Variants of a minibinder designed against a bacterial killer suppression protein

Target sequence: MDIIFKTKKFQKLCNSEVELIKKFGKTCARKIRARLDDLQAAETLEALRTLPGRCHGLKGDRKNQLSLDVEQPLRLIFEPSNLDIKRKNDGGLDWSSVNEIRVIGVEDTHD

Starting binder sequence: SEEEQREAERMARAVQGEINDADMDFHEAKEEGASPGEIGEKLARVIELREIRARIKELKRRLAA

All structures and binding outcomes described here were predicted by computation, and none was measured.

The first variant carried glutamate in place of the binder's Leu43, leucine in place of Ile47 and glutamate in place of Arg50, all on helix 2. Predicted binding was greatly reduced, and no reliable complex was modelled. Leu43 and Ile47 had only grazed the target's Leu83, whereas Arg50 had lain against it, hydrogen-bonded to the backbone of target Ser81 and formed a salt bridge with target Glu100. Reversing that charge was a plausible cause, although the changes were not separated.

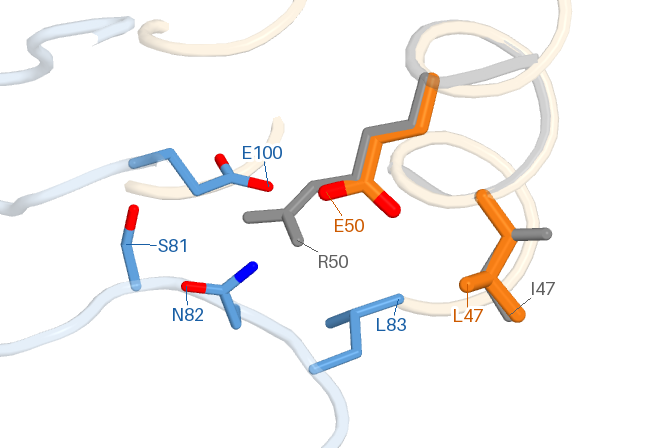
Glutamate at 50 and leucine at 47, overlaid on the earlier pose near target Ser81, Leu83 and Glu100, with old side chains gray, new ones orange and target residues blue. In every panel, a dashed line is a polar contact in that particular model; some don't hold up in repeat predictions, and the text doesn't count them.

With glutamate in place of Asn20, on helix 1, the binder came out far behind the starting design in the prediction. Asn20 had rested on the target's Ile4 and hydrogen-bonded to its Gln11 and the backbone of its Phe5. Glutamate kept these contacts, and binder Asp21 gained a salt bridge with target Lys8, so the contacts did not explain the loss. Placing a charge against the target's backbone may have been costly.

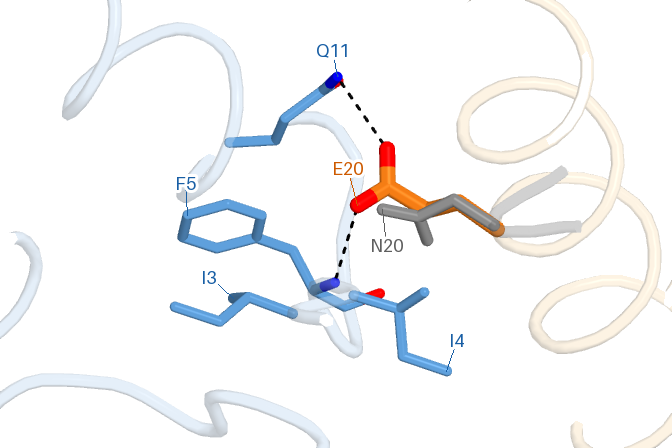
Glutamate in place of Asn20, with target Ile3, Ile4, Phe5 and Gln11.

Serine in place of Asn20 also reduced predicted binding sharply. It still reached the target's Ile4 and Phe5 backbone but lost the bond to Gln11. With both a longer and a shorter residue faring badly, the site appeared to suit the particular size and neutral amide of asparagine.

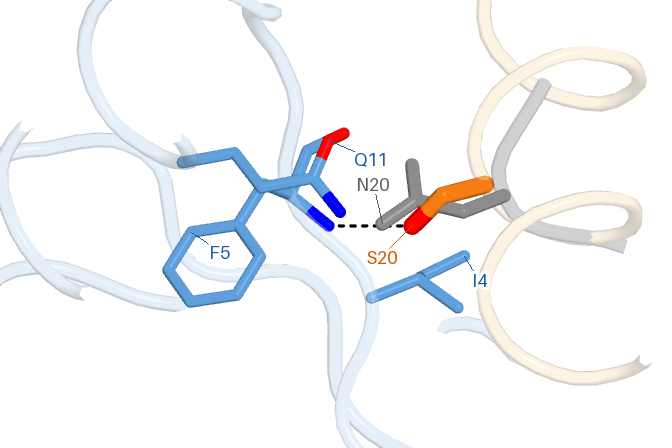
Serine in place of Asn20, with target Ile4, Phe5 and Gln11.

Phenylalanine in place of Asp23, on helix 1, put the binder far behind in the prediction, without a dependable pose. Aspartate had sat against the target's Ile4 while pairing with its Arg102. An aromatic ring could not supply that salt bridge and may have been too bulky.

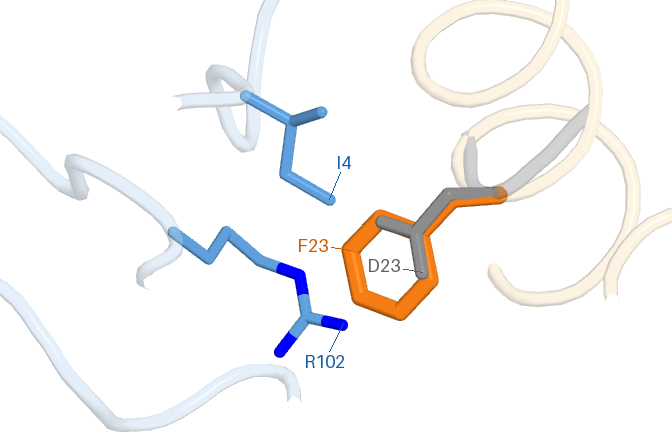
Phenylalanine in place of Asp23, overlaid on the earlier pose beside target Ile4 and Arg102.

Asparagine in place of Asp21 left predicted binding essentially unchanged. A glancing contact with the target's Lys8 became a hydrogen bond, evidently to little effect, and the starting design remained the current lead.

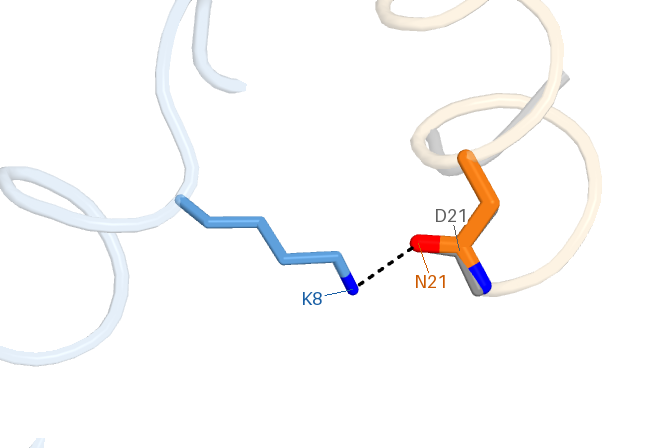
Asparagine in place of Asp21, with target Lys8.

The next variant combined glutamine in place of Asp21, tryptophan in place of Leu43 and histidine in place of Lys57. It came out far behind in the prediction. Gln21 only brushed the target's Lys8, while the binder's Trp43 and Ile47 both settled against target Leu83. On helix 2, however, the salt bridge from Lys57 to target Asp2 gave way to a faint contact. That loss may have outweighed the added packing, but no change was isolated.

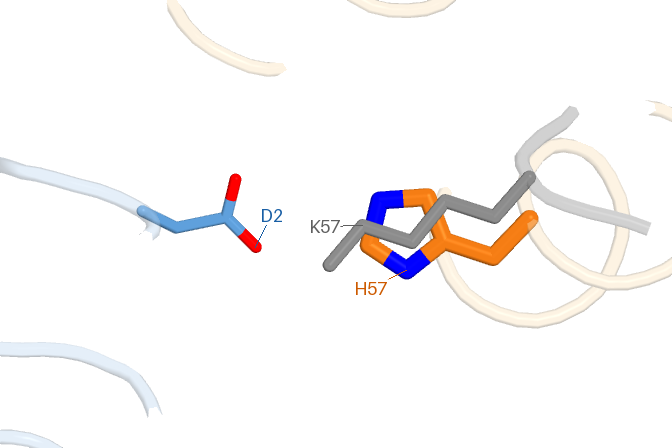
Histidine in place of Lys57, with target Asp2.

Isoleucine in place of Met24, together with arginine in place of His27, improved predicted binding. On helix 1, Ile24 kept methionine's packing against the target's Lys6, Thr7 and Lys8 but no longer reached Phe5. Histidine had scarcely met the target's Arg102; Arg27 lay along it and formed a salt bridge with target Glu79, despite the nearby positive charges of Lys6 and Arg102. The new bridge may have helped, though credit belonged to the pair. Binder Asn20 lost its bond to target Gln11, suggesting that this bond was dispensable. This variant became the current lead.

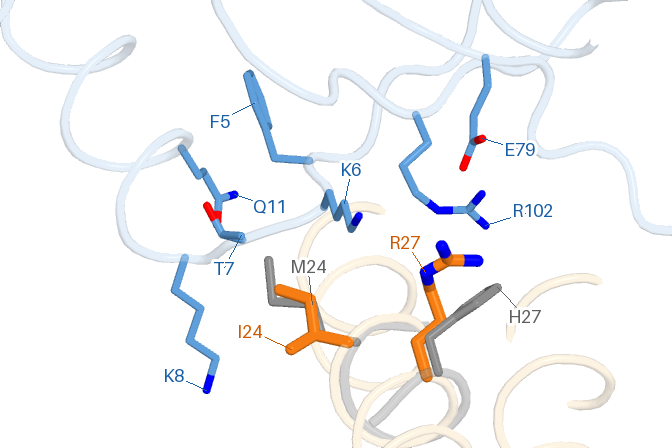
Isoleucine at 24 and arginine at 27, with target Phe5, Lys6, Thr7, Lys8, Glu79 and Arg102.

Arginine in place of Gln16, valine in place of Arg53 and glutamate in place of Lys57 together reduced predicted binding severely, leaving the docking uncertain. Gln16, on helix 1, had hydrogen-bonded to the backbone of the target's Ile3. Arg53, on helix 2, had formed salt bridges with the target's Asp2 and Glu100, and Lys57 had also paired with Asp2. Removing both positive charges and adding a negative one probably suited this acidic patch poorly.

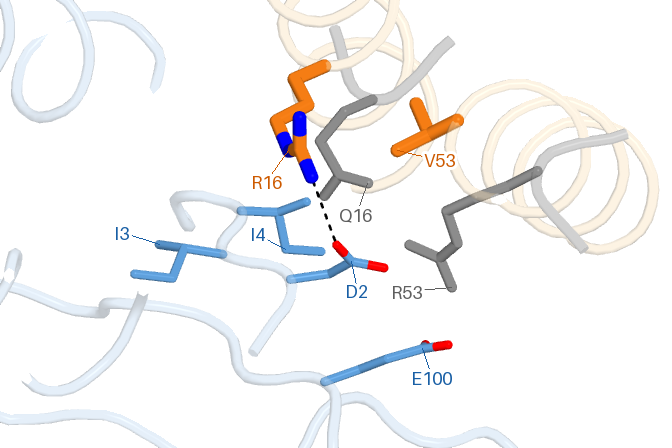
Arginine at 16 and valine at 53, with target Asp2, Ile3, Ile4 and Glu100.

A variant with lysine in place of Ile24, leucine in place of Arg50 and arginine in place of Lys57 fell far behind the current lead in the prediction. No trustworthy pose emerged. Leucine could not reproduce arginine's polar bonds to the target's Ser81 and Glu100, and Lys24 would have brought a positive charge near the target's Lys6 and Lys8. Either could have been responsible, while Arg57 at least preserved the charge facing target Asp2.

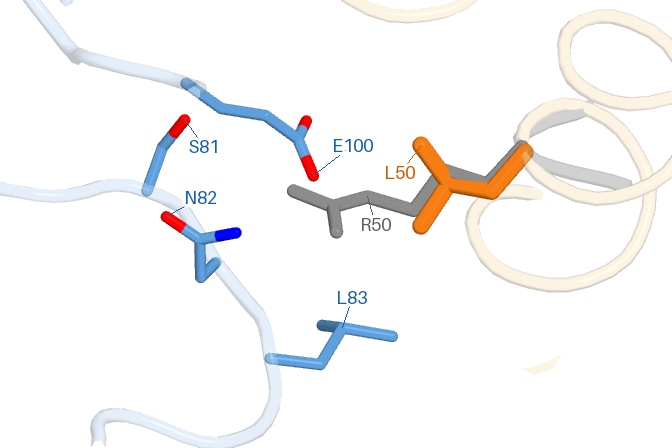
Leucine in place of Arg50, overlaid on the earlier pose near target Ser81, Leu83 and Glu100.

Predicted binding also dropped steeply with isoleucine in place of Arg27, methionine in place of Arg50 and tyrosine in place of Lys57, and the complex could not be modelled with confidence. The original residues had paired with the target's Glu79, Glu100 and Asp2, respectively. Their uncharged replacements could form no salt bridges, a likely explanation, though the share of each was unknown.

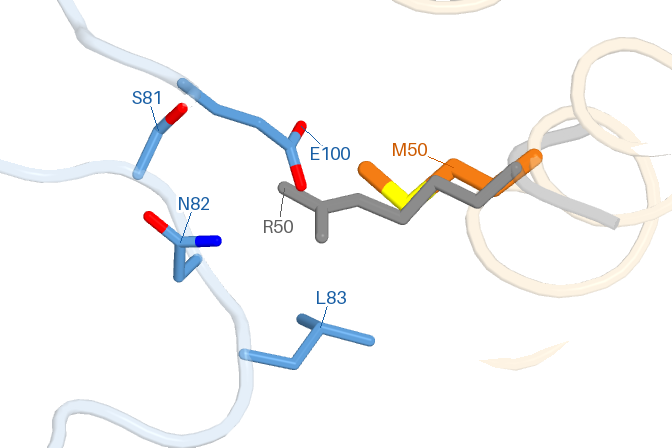
Methionine in place of Arg50, overlaid on the earlier pose near target Ser81, Leu83 and Glu100.

Histidine in place of Lys57, this time alone, reduced predicted binding. The salt bridge with the target's Asp2 became a hydrogen bond. Histidine is shorter than lysine and mostly uncharged at neutral pH, so the result suggested that a full positive charge was useful here.

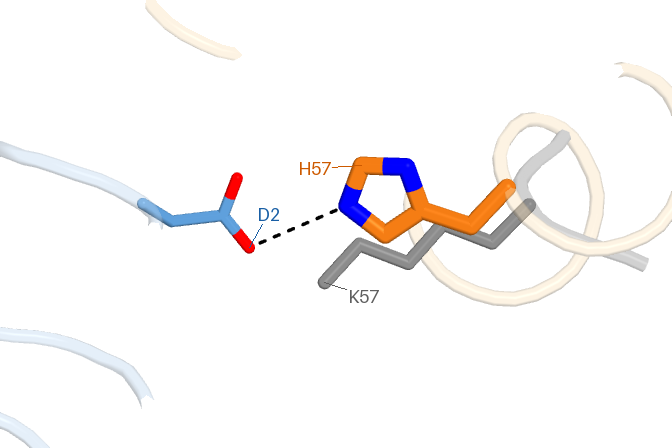
Histidine as the sole change at position 57, with target Asp2.

Histidine in place of Gln16, combined with serine in place of Asn20, came out far behind in the prediction. His16 kept the bond to the backbone of the target's Ile3 and added packing on Asp2 and Ile3. Ser20 still touched target Ile4 but lacked the bond to the Phe5 backbone, and binder Arg27 was no longer close to target Lys6. Serine had already fared badly alone, so histidine could not be judged from this result.

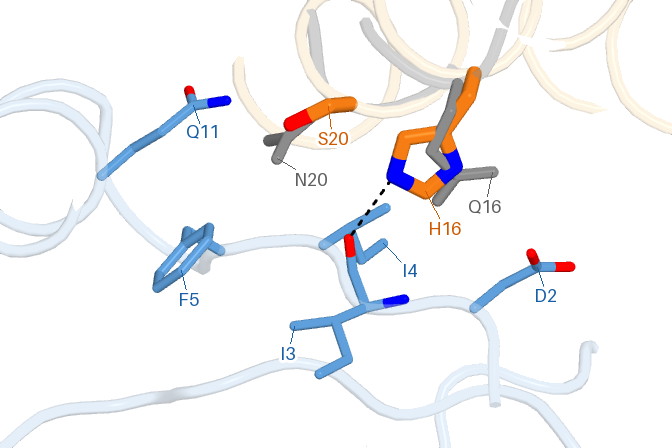
Histidine at 16 and serine at 20, with target Asp2, Ile3, Ile4, Phe5 and Gln11.

With glutamate in place of Asp23 and tyrosine in place of Arg27, predicted binding was greatly reduced and no convincing pose was found. Tyrosine could not keep the salt bridge to the target's Glu79. Glutamate retained the negative charge, but its extra length may have fitted poorly beside the target's Ile4 and Arg102.

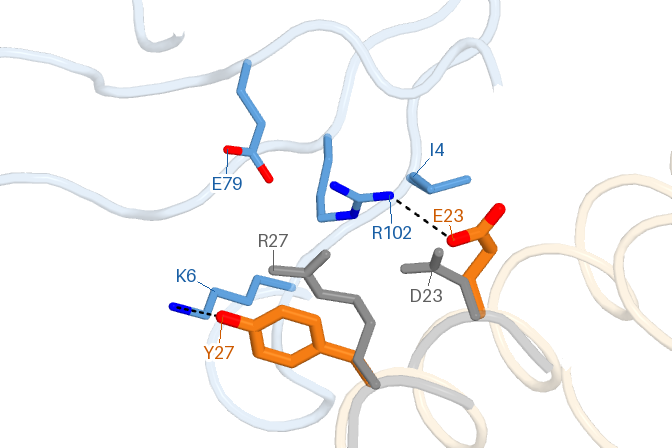
Glutamate at 23 and tyrosine at 27, with target Ile4, Lys6, Glu79 and Arg102.

Arginine in place of Asp23 left the binder far behind in the prediction, again with no settled pose. It would have set a long, positive side chain against the target's Arg102, where aspartate had made a salt bridge. Every replacement tried here was larger than aspartate, consistent with a need for both small size and negative charge.

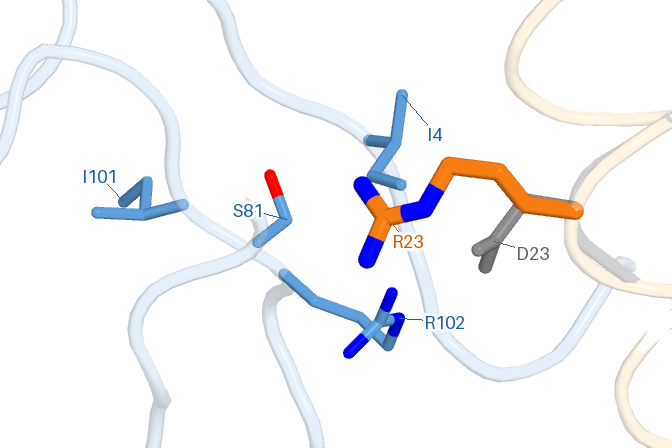
Arginine in place of Asp23, overlaid on the earlier pose near target Ile4, Ser81, Ile101 and Arg102.

Asparagine in place of Gln16 came out ahead in the prediction. Both amides hydrogen-bonded to the backbone of the target's Ile3, so the contacts did not account for the gain. The shorter side chain may have made the same bond with less loss of flexibility. The change was carried into the current lead.

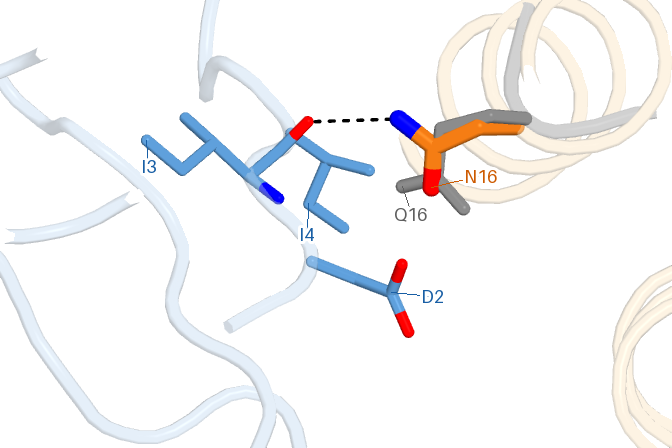
Asparagine in place of Gln16, with target Asp2, Ile3 and Ile4.

Predicted binding was reduced by asparagine in place of Arg53. Arginine had lain against the target's Asp2 and formed salt bridges with both Asp2 and Glu100, whereas asparagine only hydrogen-bonded to Asp2. Spanning these acidic residues apparently called for a long, positive side chain.

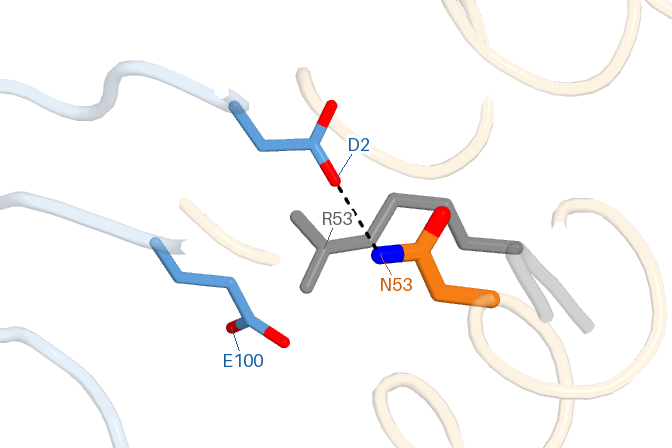
Asparagine in place of Arg53, with target Asp2 and Glu100.

Another variant had methionine in place of Ile24, isoleucine in place of Arg27 and arginine in place of Glu51, and it came out behind in the prediction. Met24 regained contact with the target's Phe5. Ile27 leaned on the target's Lys6 and Arg102 but gave up the salt bridge to Glu79, while binder Glu31 gained one with target Lys6. Position 51 made no lasting contact either way. The result fitted a benefit from the earlier pairing of Ile24 and Arg27, without showing which mattered more.

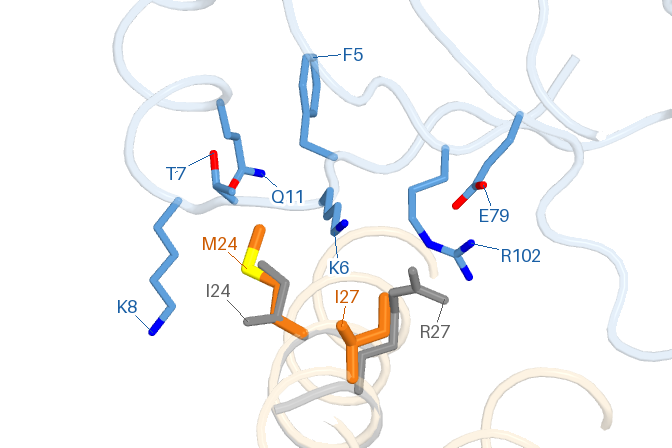
Methionine at 24 and isoleucine at 27, with target Phe5, Lys6, Thr7, Lys8, Glu79 and Arg102.

Glutamate in place of Gln5, glutamine in place of Gly17 and valine in place of Ile19, all on helix 1, improved predicted binding. Position 5 had no persistent contact with the target before or after. Gln17 hydrogen-bonded to the target's Gln11, where glycine had offered nothing, and replacing glycine also tends to stabilize a helix. Val19 kept a light touch on target Ile4 and lost one on Glu100, while binder Lys57 gained packing on target Asp2. Gln17 was a plausible contributor but was not tested alone. All three changes entered the current lead.

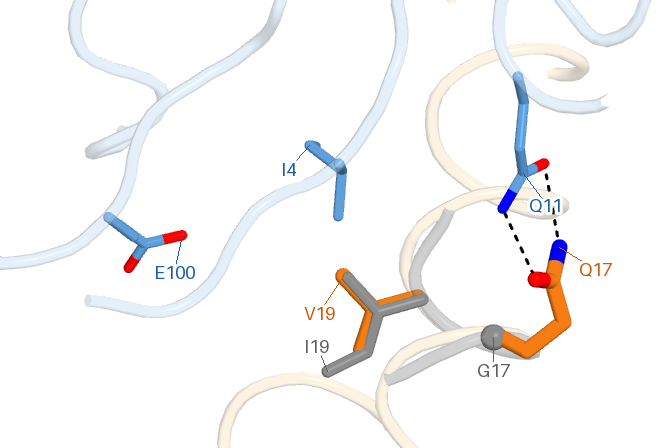
Glutamine at 17 and valine at 19, with target Ile4, Gln11 and Glu100.

With tyrosine in place of Arg27 and lysine in place of Arg50, predicted binding was about the same. Lys50 preserved arginine's contacts with the target's Ser81, Leu83 and Glu100 and added packing on Glu100, and binder Ile47 closed in on Leu83. Tyr27 rested on target Arg102, losing the bridge to Glu79 but also the proximity of like charges. Tolerance of tyrosine here cast suspicion on Glu23 in the earlier variant containing both. Neither change was kept.

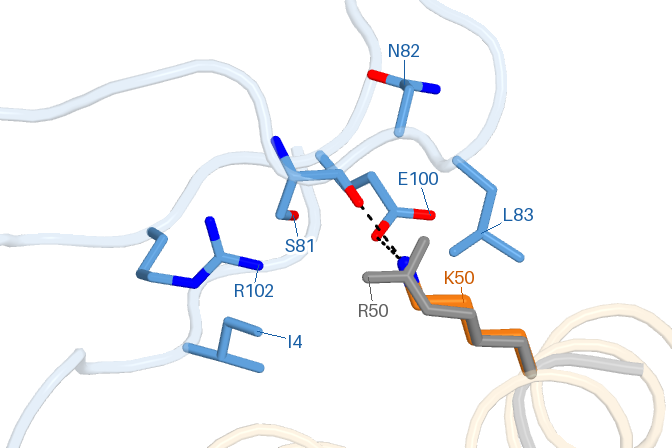
Lysine in place of Arg50, with target Ser81, Asn82, Leu83 and Glu100.

The best design overall therefore carried Glu5, Asn16, Gln17, Val19, Ile24 and Arg27. It came out far ahead of the starting design in the prediction, with a confidently modelled interface.

Final binder sequence: SEEEEREAERMARAVNQEVNDADIDFREAKEEGASPGEIGEKLARVIELREIRARIKELKRRLAA

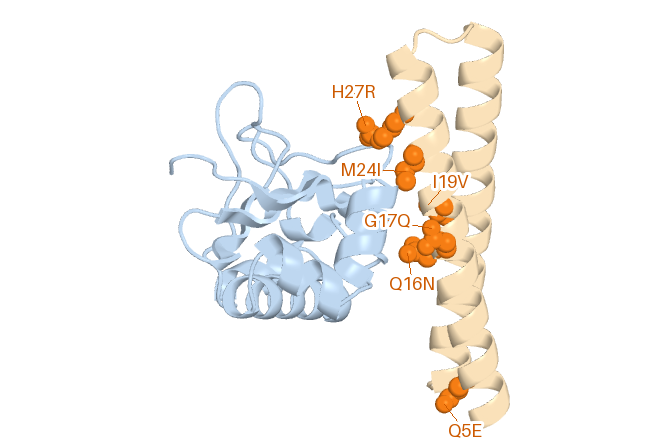
The final complex, with the target pale blue, the binder pale orange and side chains that differ from the start shown as orange spheres.

Against this target, the predictions favored short, neutral amides at binder positions 16 and 20, bonding to the backbone of the target's Ile3 and Phe5, and aspartate at 23, paired with the target's Arg102. The rest of helix 1 was supported only by combined changes: glutamine at 17 reaching target Gln11, isoleucine at 24 against the target's Lys6 to Lys8 stretch, and arginine at 27 facing target Glu79, where tyrosine was also tolerated alongside Lys50. On helix 2, the predictions favored long, positive side chains at 50, 53 and 57, facing the target's acidic Glu100 and Asp2, with either arginine or lysine at 50. They argued against glutamate or serine at 20, larger residues at 23, and neutral or acidic replacements for those positive residues of helix 2. Extra contacts with the target's Lys8 or Leu83 were not enough to improve predicted binding in the variants that gained them.